# A nanobody on the helices of a colicin D immunity protein

The surface our binder covers is mostly helical. Stretches from near the two ends of the target chain come together here, presenting isoleucines and leucines among charged and polar side chains. The target is a colicin D immunity protein domain-containing protein from Enterobacterales, and the binder is a nanobody. Every structure we discuss, and every gain, loss or tie, is computed rather than measured.

Here is the target sequence: MYSKNSVTNLIRLIDEFIHGEISAPTFEVTYMNEWRKYRDFSEKKGISDNDQSYFDRIFTALDVYCSDPDLRDENDFDDDELLNEVIKINKEWLLSKS

And here is the starting nanobody: EVKLVESGGGLVQPGGSLRLSCAASGFTFSRLEMGWYRQTPGKQRDLVADIYSESNIDYGDSVKGRFTISRDNTKNTVYLQMNSLKPEDTAVYYCAAFALGRYEGAYWGQGTQVTVSS

Predicted complex (target, then binder):
Amino acid sequence: MYSKNSVTNLIRLIDEFIHGEISAPTFEVTYMNEWRKYRDFSEKKGISDNDQSYFDRIFTALDVYCSDPDLRDENDFDDDELLNEVIKINKEWLLSKS
Amino acid sequence: EVKLVESGGGLVQPGGSLRLSCAASGFTFSRLEMGWYRQTPGKQRDLVADIYSESNIDYGDSVKGRFTISRDNTKNTVYLQMNSLKPEDTAVYYCAAFALGRYEGAYWGQGTQVTVSS
């Protein structure tokens, strides 16, 4: 039912983060919430494998992101590393669609 | 209407320089990642350079140190300064723009030929 809205919301959050309209910690919380809603419905009709891979890659980048510098280790992304990775994933996705 | 227009291509001798420009219209330019790609016949388009901001620039390995990408958001224009040109740089150079939201997609100009030959 709301699969289209979930996809639109995920793309909106990515756009807002890339453009600095929301912070990396806010992006982590809000994207993860929307991604879980999308995943939990089990219905993925109307979304290509390429789009699914895109959202999964963003989730993977967030999985290695740590917002707290006191808890972050050298293998975790900080805010800037997350942003650069998301920009890279987004460019590759847009190229693959054309 | 969303449009990218390249200029500045041409014929140049090895060791020479060219400056490519790409004017963008129909976008909110400051929200775009902009780039230059090149293609030779029978091959896929290769990254030359892309830019989102002064702190987010990437170059293809074969052009690092010779080419410089820049953007002017007040003129909605991205530039590629090409120095120390080699015959291997001969290609059609395409301006690209990457957008999310209303104009979501990868957009391409028509291409401008760069030929490096004696």

Residues are numbered sequentially along each chain, without an antibody numbering scheme. Each variant makes one swap in the template, the best nanobody so far, and is compared with it.

## CDR1 and the target's charged side chains

We begin in CDR1 with E33→L, where the glutamate rests against the target's K91. This variant ranks higher than the start and becomes the template. Leucine lies against the same lysine. The glutamate makes no salt bridge there, so a nonpolar residue is probably a better neighbor for the hydrocarbon stem of K91.

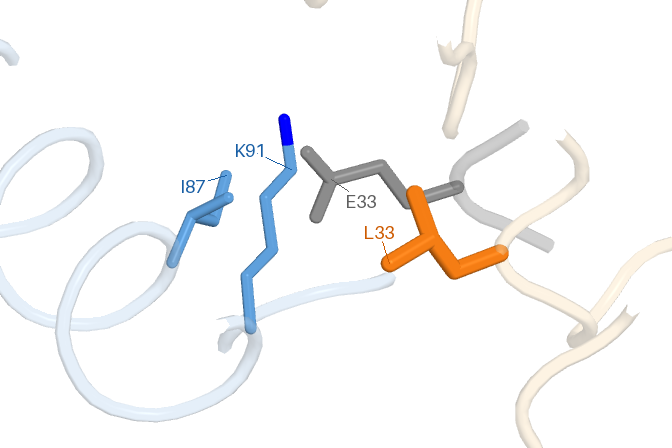
The E33→L swap near target residues I87 and K91, with the old side chain in gray, the new one in orange and the target's residues in blue. Only one of the repeated predictions is pictured each time, with dashes for its possible hydrogen bonds; a bond that most other predictions lack is treated as absent in the text.

In the same loop, take R31→P. The arginine forms salt bridges with the target's D15 and E21, leans on H19, and hydrogen bonds to that histidine through its backbone. The variant scores far below the template. No reliable pose emerges, so we have no new contacts to inspect. Proline has neither a positive charge nor a backbone NH, and it restricts the loop's shape, any of which could contribute.

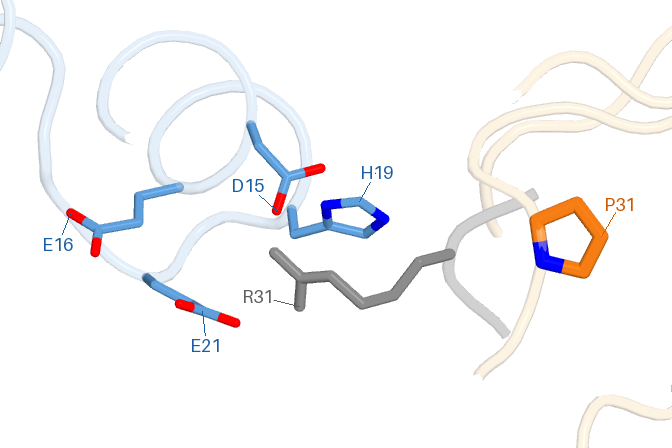
The R31→P swap, with target residues D15, E16, H19 and E21.

## Along the target's C-terminal helix

Over in CDR3, L100→Y replaces a leucine that touches the target's D15, N90, W93 and L94. Predicted binding is reduced, and leucine stays. Tyrosine reaches I11 and adds a hydrogen bond to D15, but gives up N90. The large, flat ring may fit this spot less well despite its new bond.

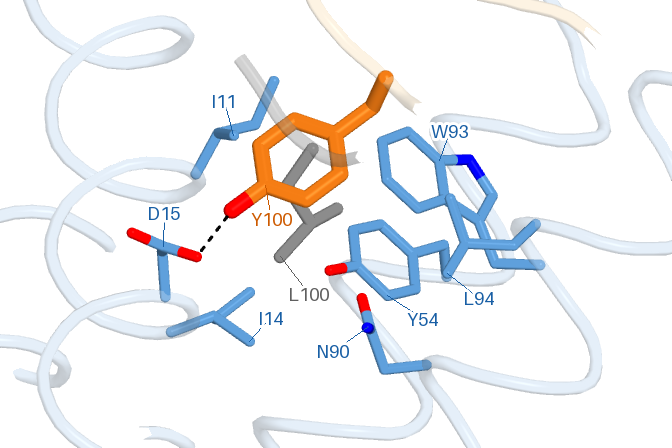
The L100→Y swap among target residues I11, I14, D15, Y54, N90, W93 and L94.

D50→N changes the CDR2 aspartate that forms a salt bridge with the target's K91. This one ranks lower. Asparagine still reaches the lysine, now through a hydrogen bond. Because the two side chains are so alike in shape, the missing negative charge is the likely cost.

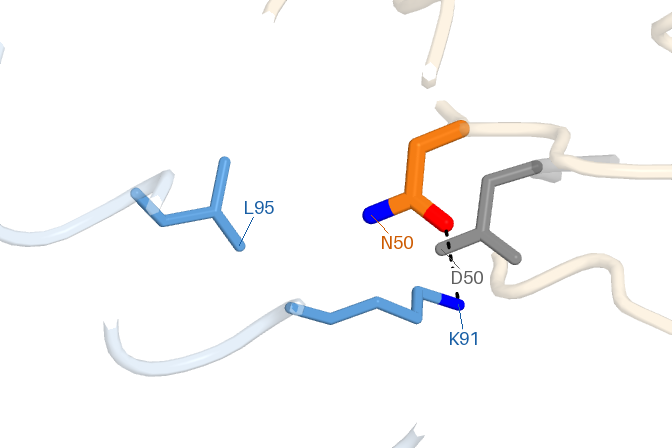
The D50→N swap beside target residues K91 and L95.

Nearby is Y52→F. The tyrosine sits against the target's I18, I87 and K91 and hydrogen bonds to N90. The variant scores above the template, so we carry F52 forward with L33. Phenylalanine loses the N90 bond and the K91 contact, and settles against I18, H19 and I87. Without a hydroxyl to accommodate, the ring may be freer to fit this largely nonpolar patch.

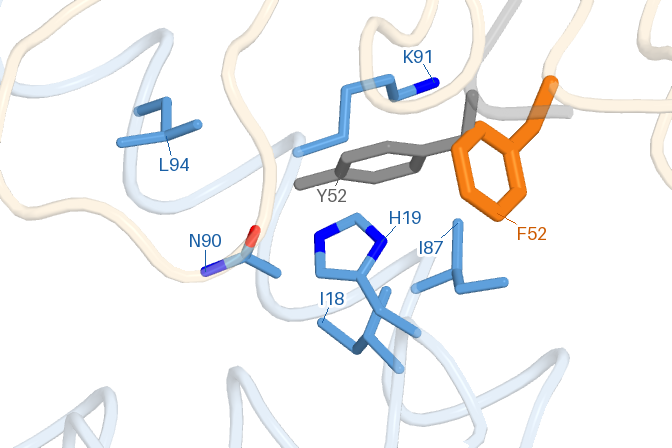
The Y52→F swap, with target residues I18, H19, I87, N90, K91 and L94.

Toward the end of the helix, E104→W replaces a CDR3 glutamate that only grazes the target's L94 and K97. The result ranks lower, and we keep glutamate. Tryptophan makes fuller contact with both residues, so packing doesn't explain the drop. Perhaps an acid near K97 is useful even without a close salt bridge.

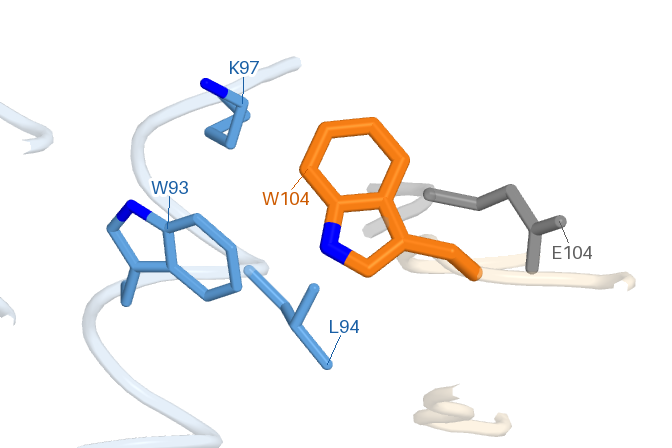
The E104→W swap near target residues W93, L94 and K97.

## Around the target's D15, N84 and N90

We return to CDR1 for R31→N, with arginine still pairing with the target's D15 and E21 and resting on H19. Predicted binding is reduced. Asparagine touches H19 and makes a backbone hydrogen bond to it, but both salt bridges disappear, and the binder's F52 loses its own contact with H19. A short, neutral side chain apparently cannot stand in for a long, positive one between these acids.

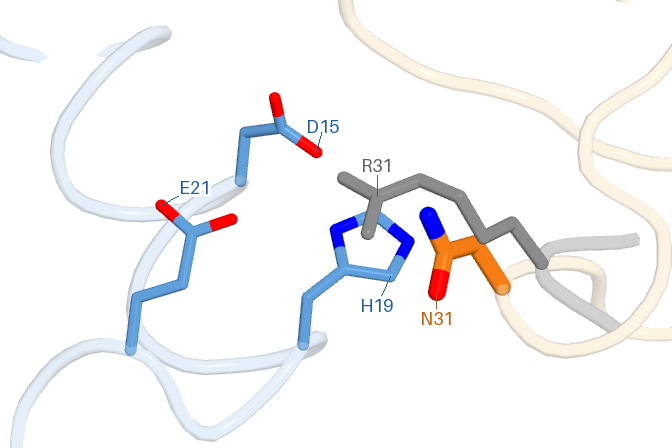
The R31→N swap, with target residues D15, H19 and E21.

G101→Y puts a ring on a CDR3 glycine whose backbone hydrogen bonds to the target's N90. The variant scores below the template. That bond is gone, and the tyrosine merely brushes the target's I11 and D15.

Contacts shift elsewhere, too. The binder's L33 gains the target's L94, and its N56 and D58 bond to the target's K91. Meanwhile, binder residues N56, F98 and L100 lose target residues N84, K91 and N90, respectively. This suggests that the nanobody has to reseat itself to make room for the ring.

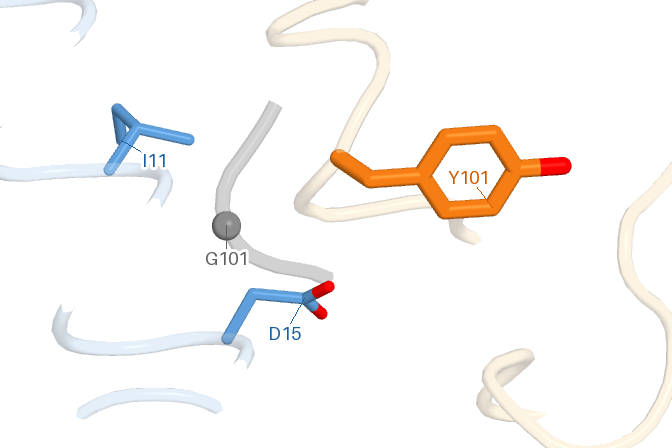
The G101→Y swap near target residues I11 and D15, with the old binder laid onto the new pose.

In CDR2, N56→D alters an asparagine that hydrogen bonds to the target's N84. This variant ranks far lower, and its placement on the target is too uncertain to read contacts from. Aspartate's side chain cannot donate a hydrogen bond as the amide can, and its charge may be unwelcome near the target's D80.

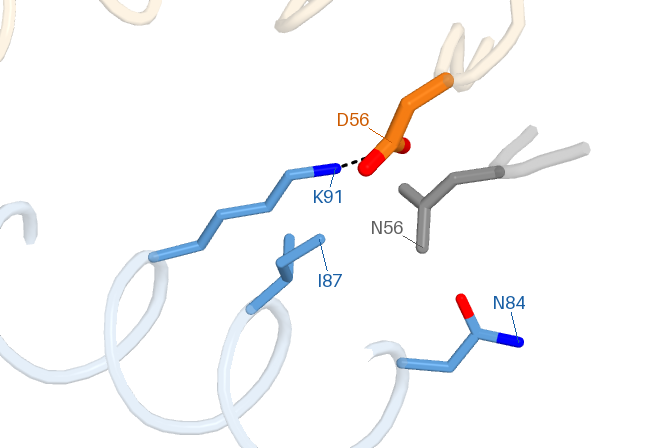
The N56→D swap, with target residues N84, I87 and K91.

## The nonpolar surface at the target's I18, I87 and L94

Now consider A99→P in CDR3, where alanine makes only glancing contact with the target's L94. Predicted binding is improved, and P99 joins L33 and F52 in the template. Proline itself hardly touches L94 either. The difference appears farther along the loop, where the binder's Y103 now lies against the target's D51 and K97. Proline limits backbone motion, so it plausibly favors a loop shape that brings Y103 to the surface.

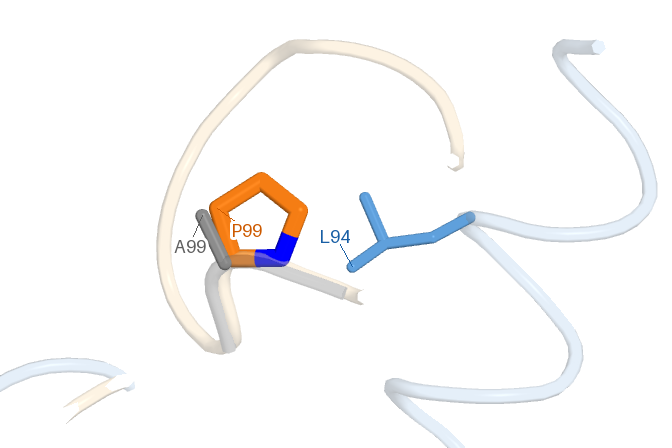
The A99→P swap beside target residue L94.

With F52→T, we exchange the ring that covers the target's I18, H19 and I87 for a small polar side chain. The variant scores far below the template. Threonine finds no lasting contact, while the binder's N56 loses the target's I87 and its L100 loses the target's N90. The ring seems both to fill this patch and to help seat its neighbors.

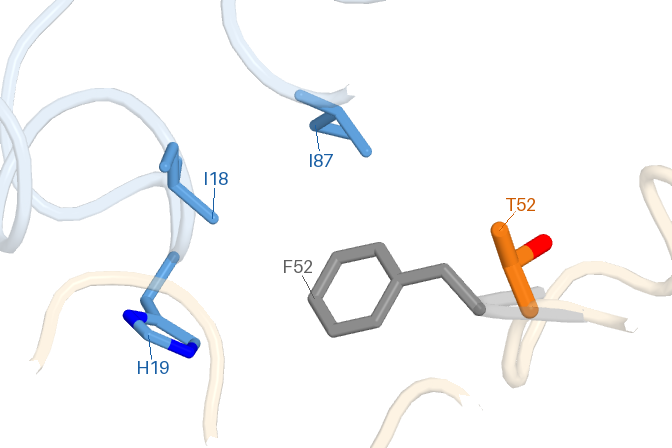
The F52→T swap, with target residues I18, H19 and I87.

Next comes L100→V. In the present template, leucine nestles against the target's I18, I87 and N90, with a backbone hydrogen bond to H19. Predicted binding is sharply reduced. Valine retains I18 and N90 but loses I87 and the H19 bond. Taken with the tyrosine variant, this suggests a need for leucine's particular reach and shape, since being nonpolar is not enough.

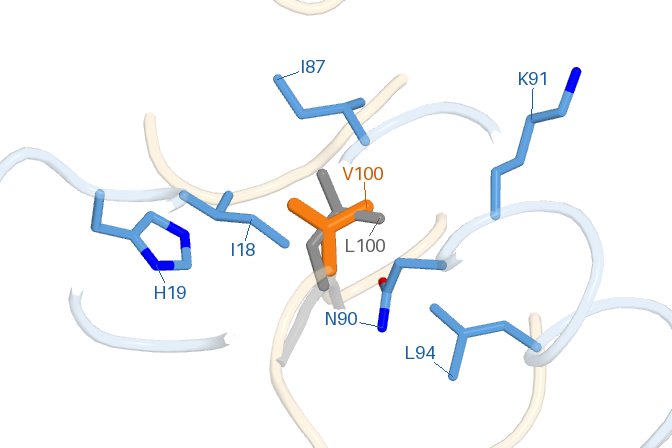
The L100→V swap among target residues I18, H19, I87, N90, K91 and L94.

## Across the target's two terminal helices

G101→S revisits the glycine whose backbone bonds to the target's N90. This variant ranks far lower. Serine keeps that bond, and it also touches and hydrogen bonds to the target's D15, so the contacts don't account for the result. With both a small and a large replacement ranking lower, the loop may need a backbone conformation that glycine adopts most easily.

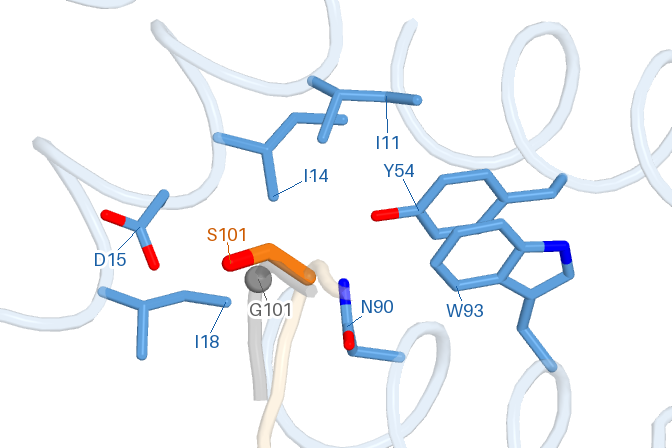
The G101→S swap, with target residues I11, I14, D15, I18, Y54, N90 and W93.

R31→Y offers an aromatic ring in place of the arginine that bridges the target's D15 and E21 and lies on H19. The template scores far above this variant. Tyrosine keeps only the H19 contact. All three replacements here remove the positive charge and all rank lower, which points to the salt bridges as arginine's main contribution.

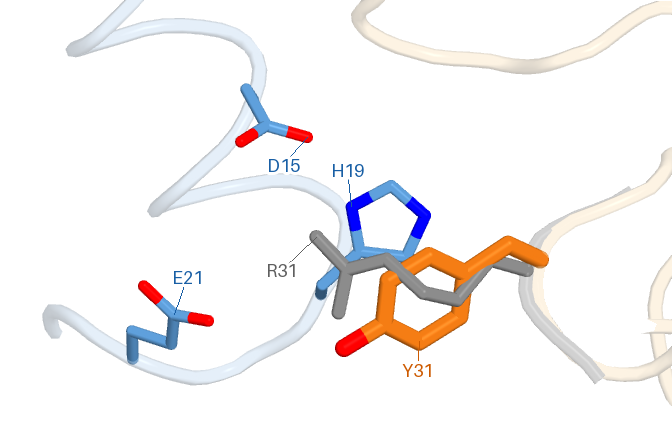
The R31→Y swap near target residues D15, H19 and E21.

F98→Y adds a hydroxyl to the CDR3 ring that rests on the target's K91, L94 and L95. Predicted binding is greatly reduced. Tyrosine touches the same residues, leaving no explanation in the contacts. One possibility is that the hydroxyl is shielded from water without finding a hydrogen bond partner.

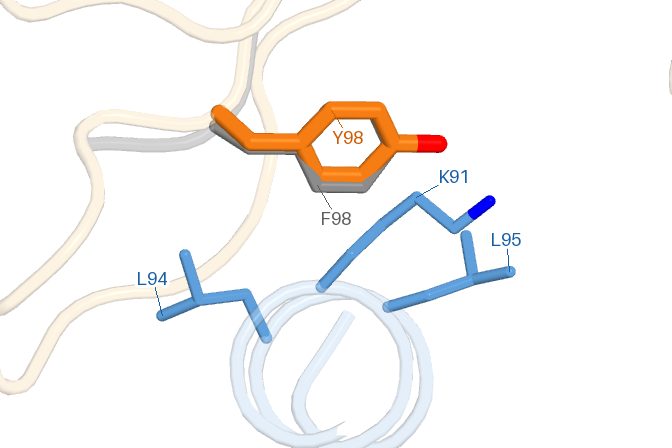
The F98→Y swap, with target residues K91, L94 and L95.

## The CDR2 edge

N56→R lengthens a side chain that hydrogen bonds to the target's N84 and now also touches I87. Predicted binding is essentially unchanged, and the template keeps asparagine. Arginine preserves the N84 bond, trades I87 for the target's L83, and forms a salt bridge with D80. The cost of ordering a long, flexible side chain may offset those gains. Both asparagine and arginine can donate a hydrogen bond, which may be what separates them from aspartate.

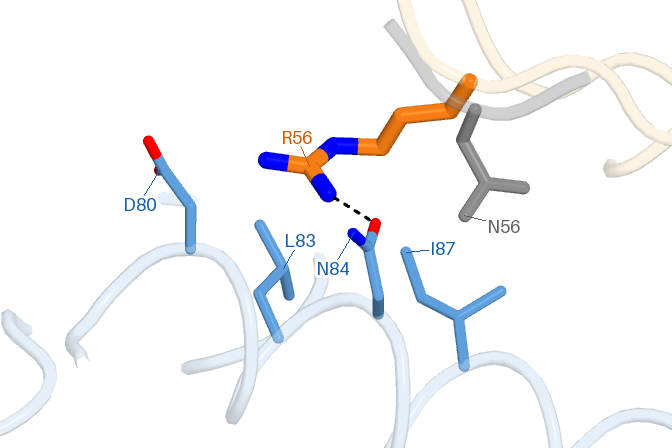
The N56→R swap, with target residues D80, L83, N84 and I87.

Next door, S55→Q changes a serine that just skims the target's N84. The variant ranks about level with the template, so serine stays. Glutamine makes the same marginal contact, suggesting that this position contributes little with either residue.

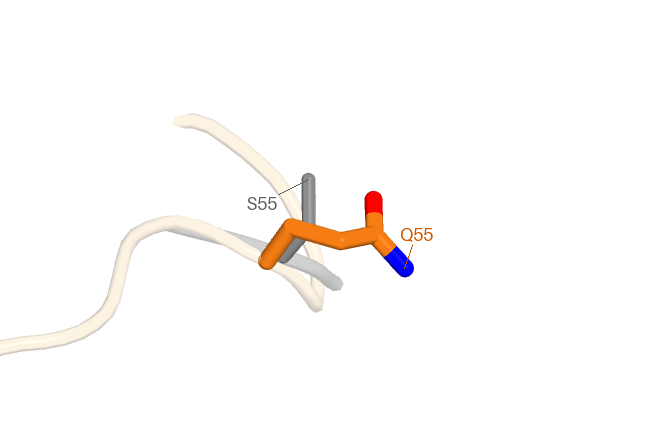
The S55→Q swap, with no target residue close enough to be drawn.

## The whole interface

The best design carries E33→L/Y52→F/A99→P. It ranks far higher than the starting nanobody, and its interface is predicted with confidence.

Here is its sequence: EVKLVESGGGLVQPGGSLRLSCAASGFTFSRLLMGWYRQTPGKQRDLVADIFSESNIDYGDSVKGRFTISRDNTKNTVYLQMNSLKPEDTAVYYCAAFPLGRYEGAYWGQGTQVTVSS

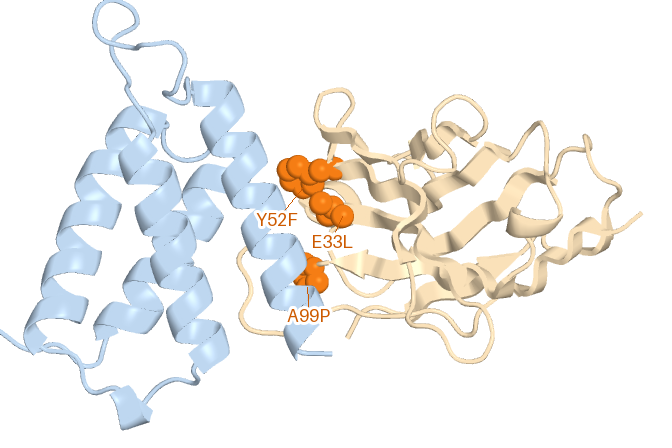
The whole final complex, with the target in pale blue, the binder in pale orange and the side chains changed by E33→L/Y52→F/A99→P as orange spheres.

So what does this target want from a binder? The predictions favor closely fitted nonpolar side chains. The binder's F52 covers the target's I18, H19 and I87, its L100 reaches I18, I87 and N90, and its F98 lies across K91, L94 and L95. Phenylalanine is preferred over tyrosine at both ring positions, and the binder's W108 adds contact with L95.

Around these, the predictions favor matched charges and hydrogen bonds: arginine at binder position 31 for the target's D15 and E21, aspartate at 50 for K91 with leucine at 33 alongside, and a hydrogen bond donor at 56 for N84. In CDR3, they favor proline at 99 and glycine at 101, probably for loop shape. In that arrangement, the binder's Y103 meets the target's I11, W93 and K97 and hydrogen bonds to D51.

The swaps to avoid, on these predictions, are those that remove the charges at binder positions 31 and 50, shrink 52 or 100, put an acid at 56, or replace the glycine at 101. Large rings at 100 and 104 are also disfavored, even though they make new contacts.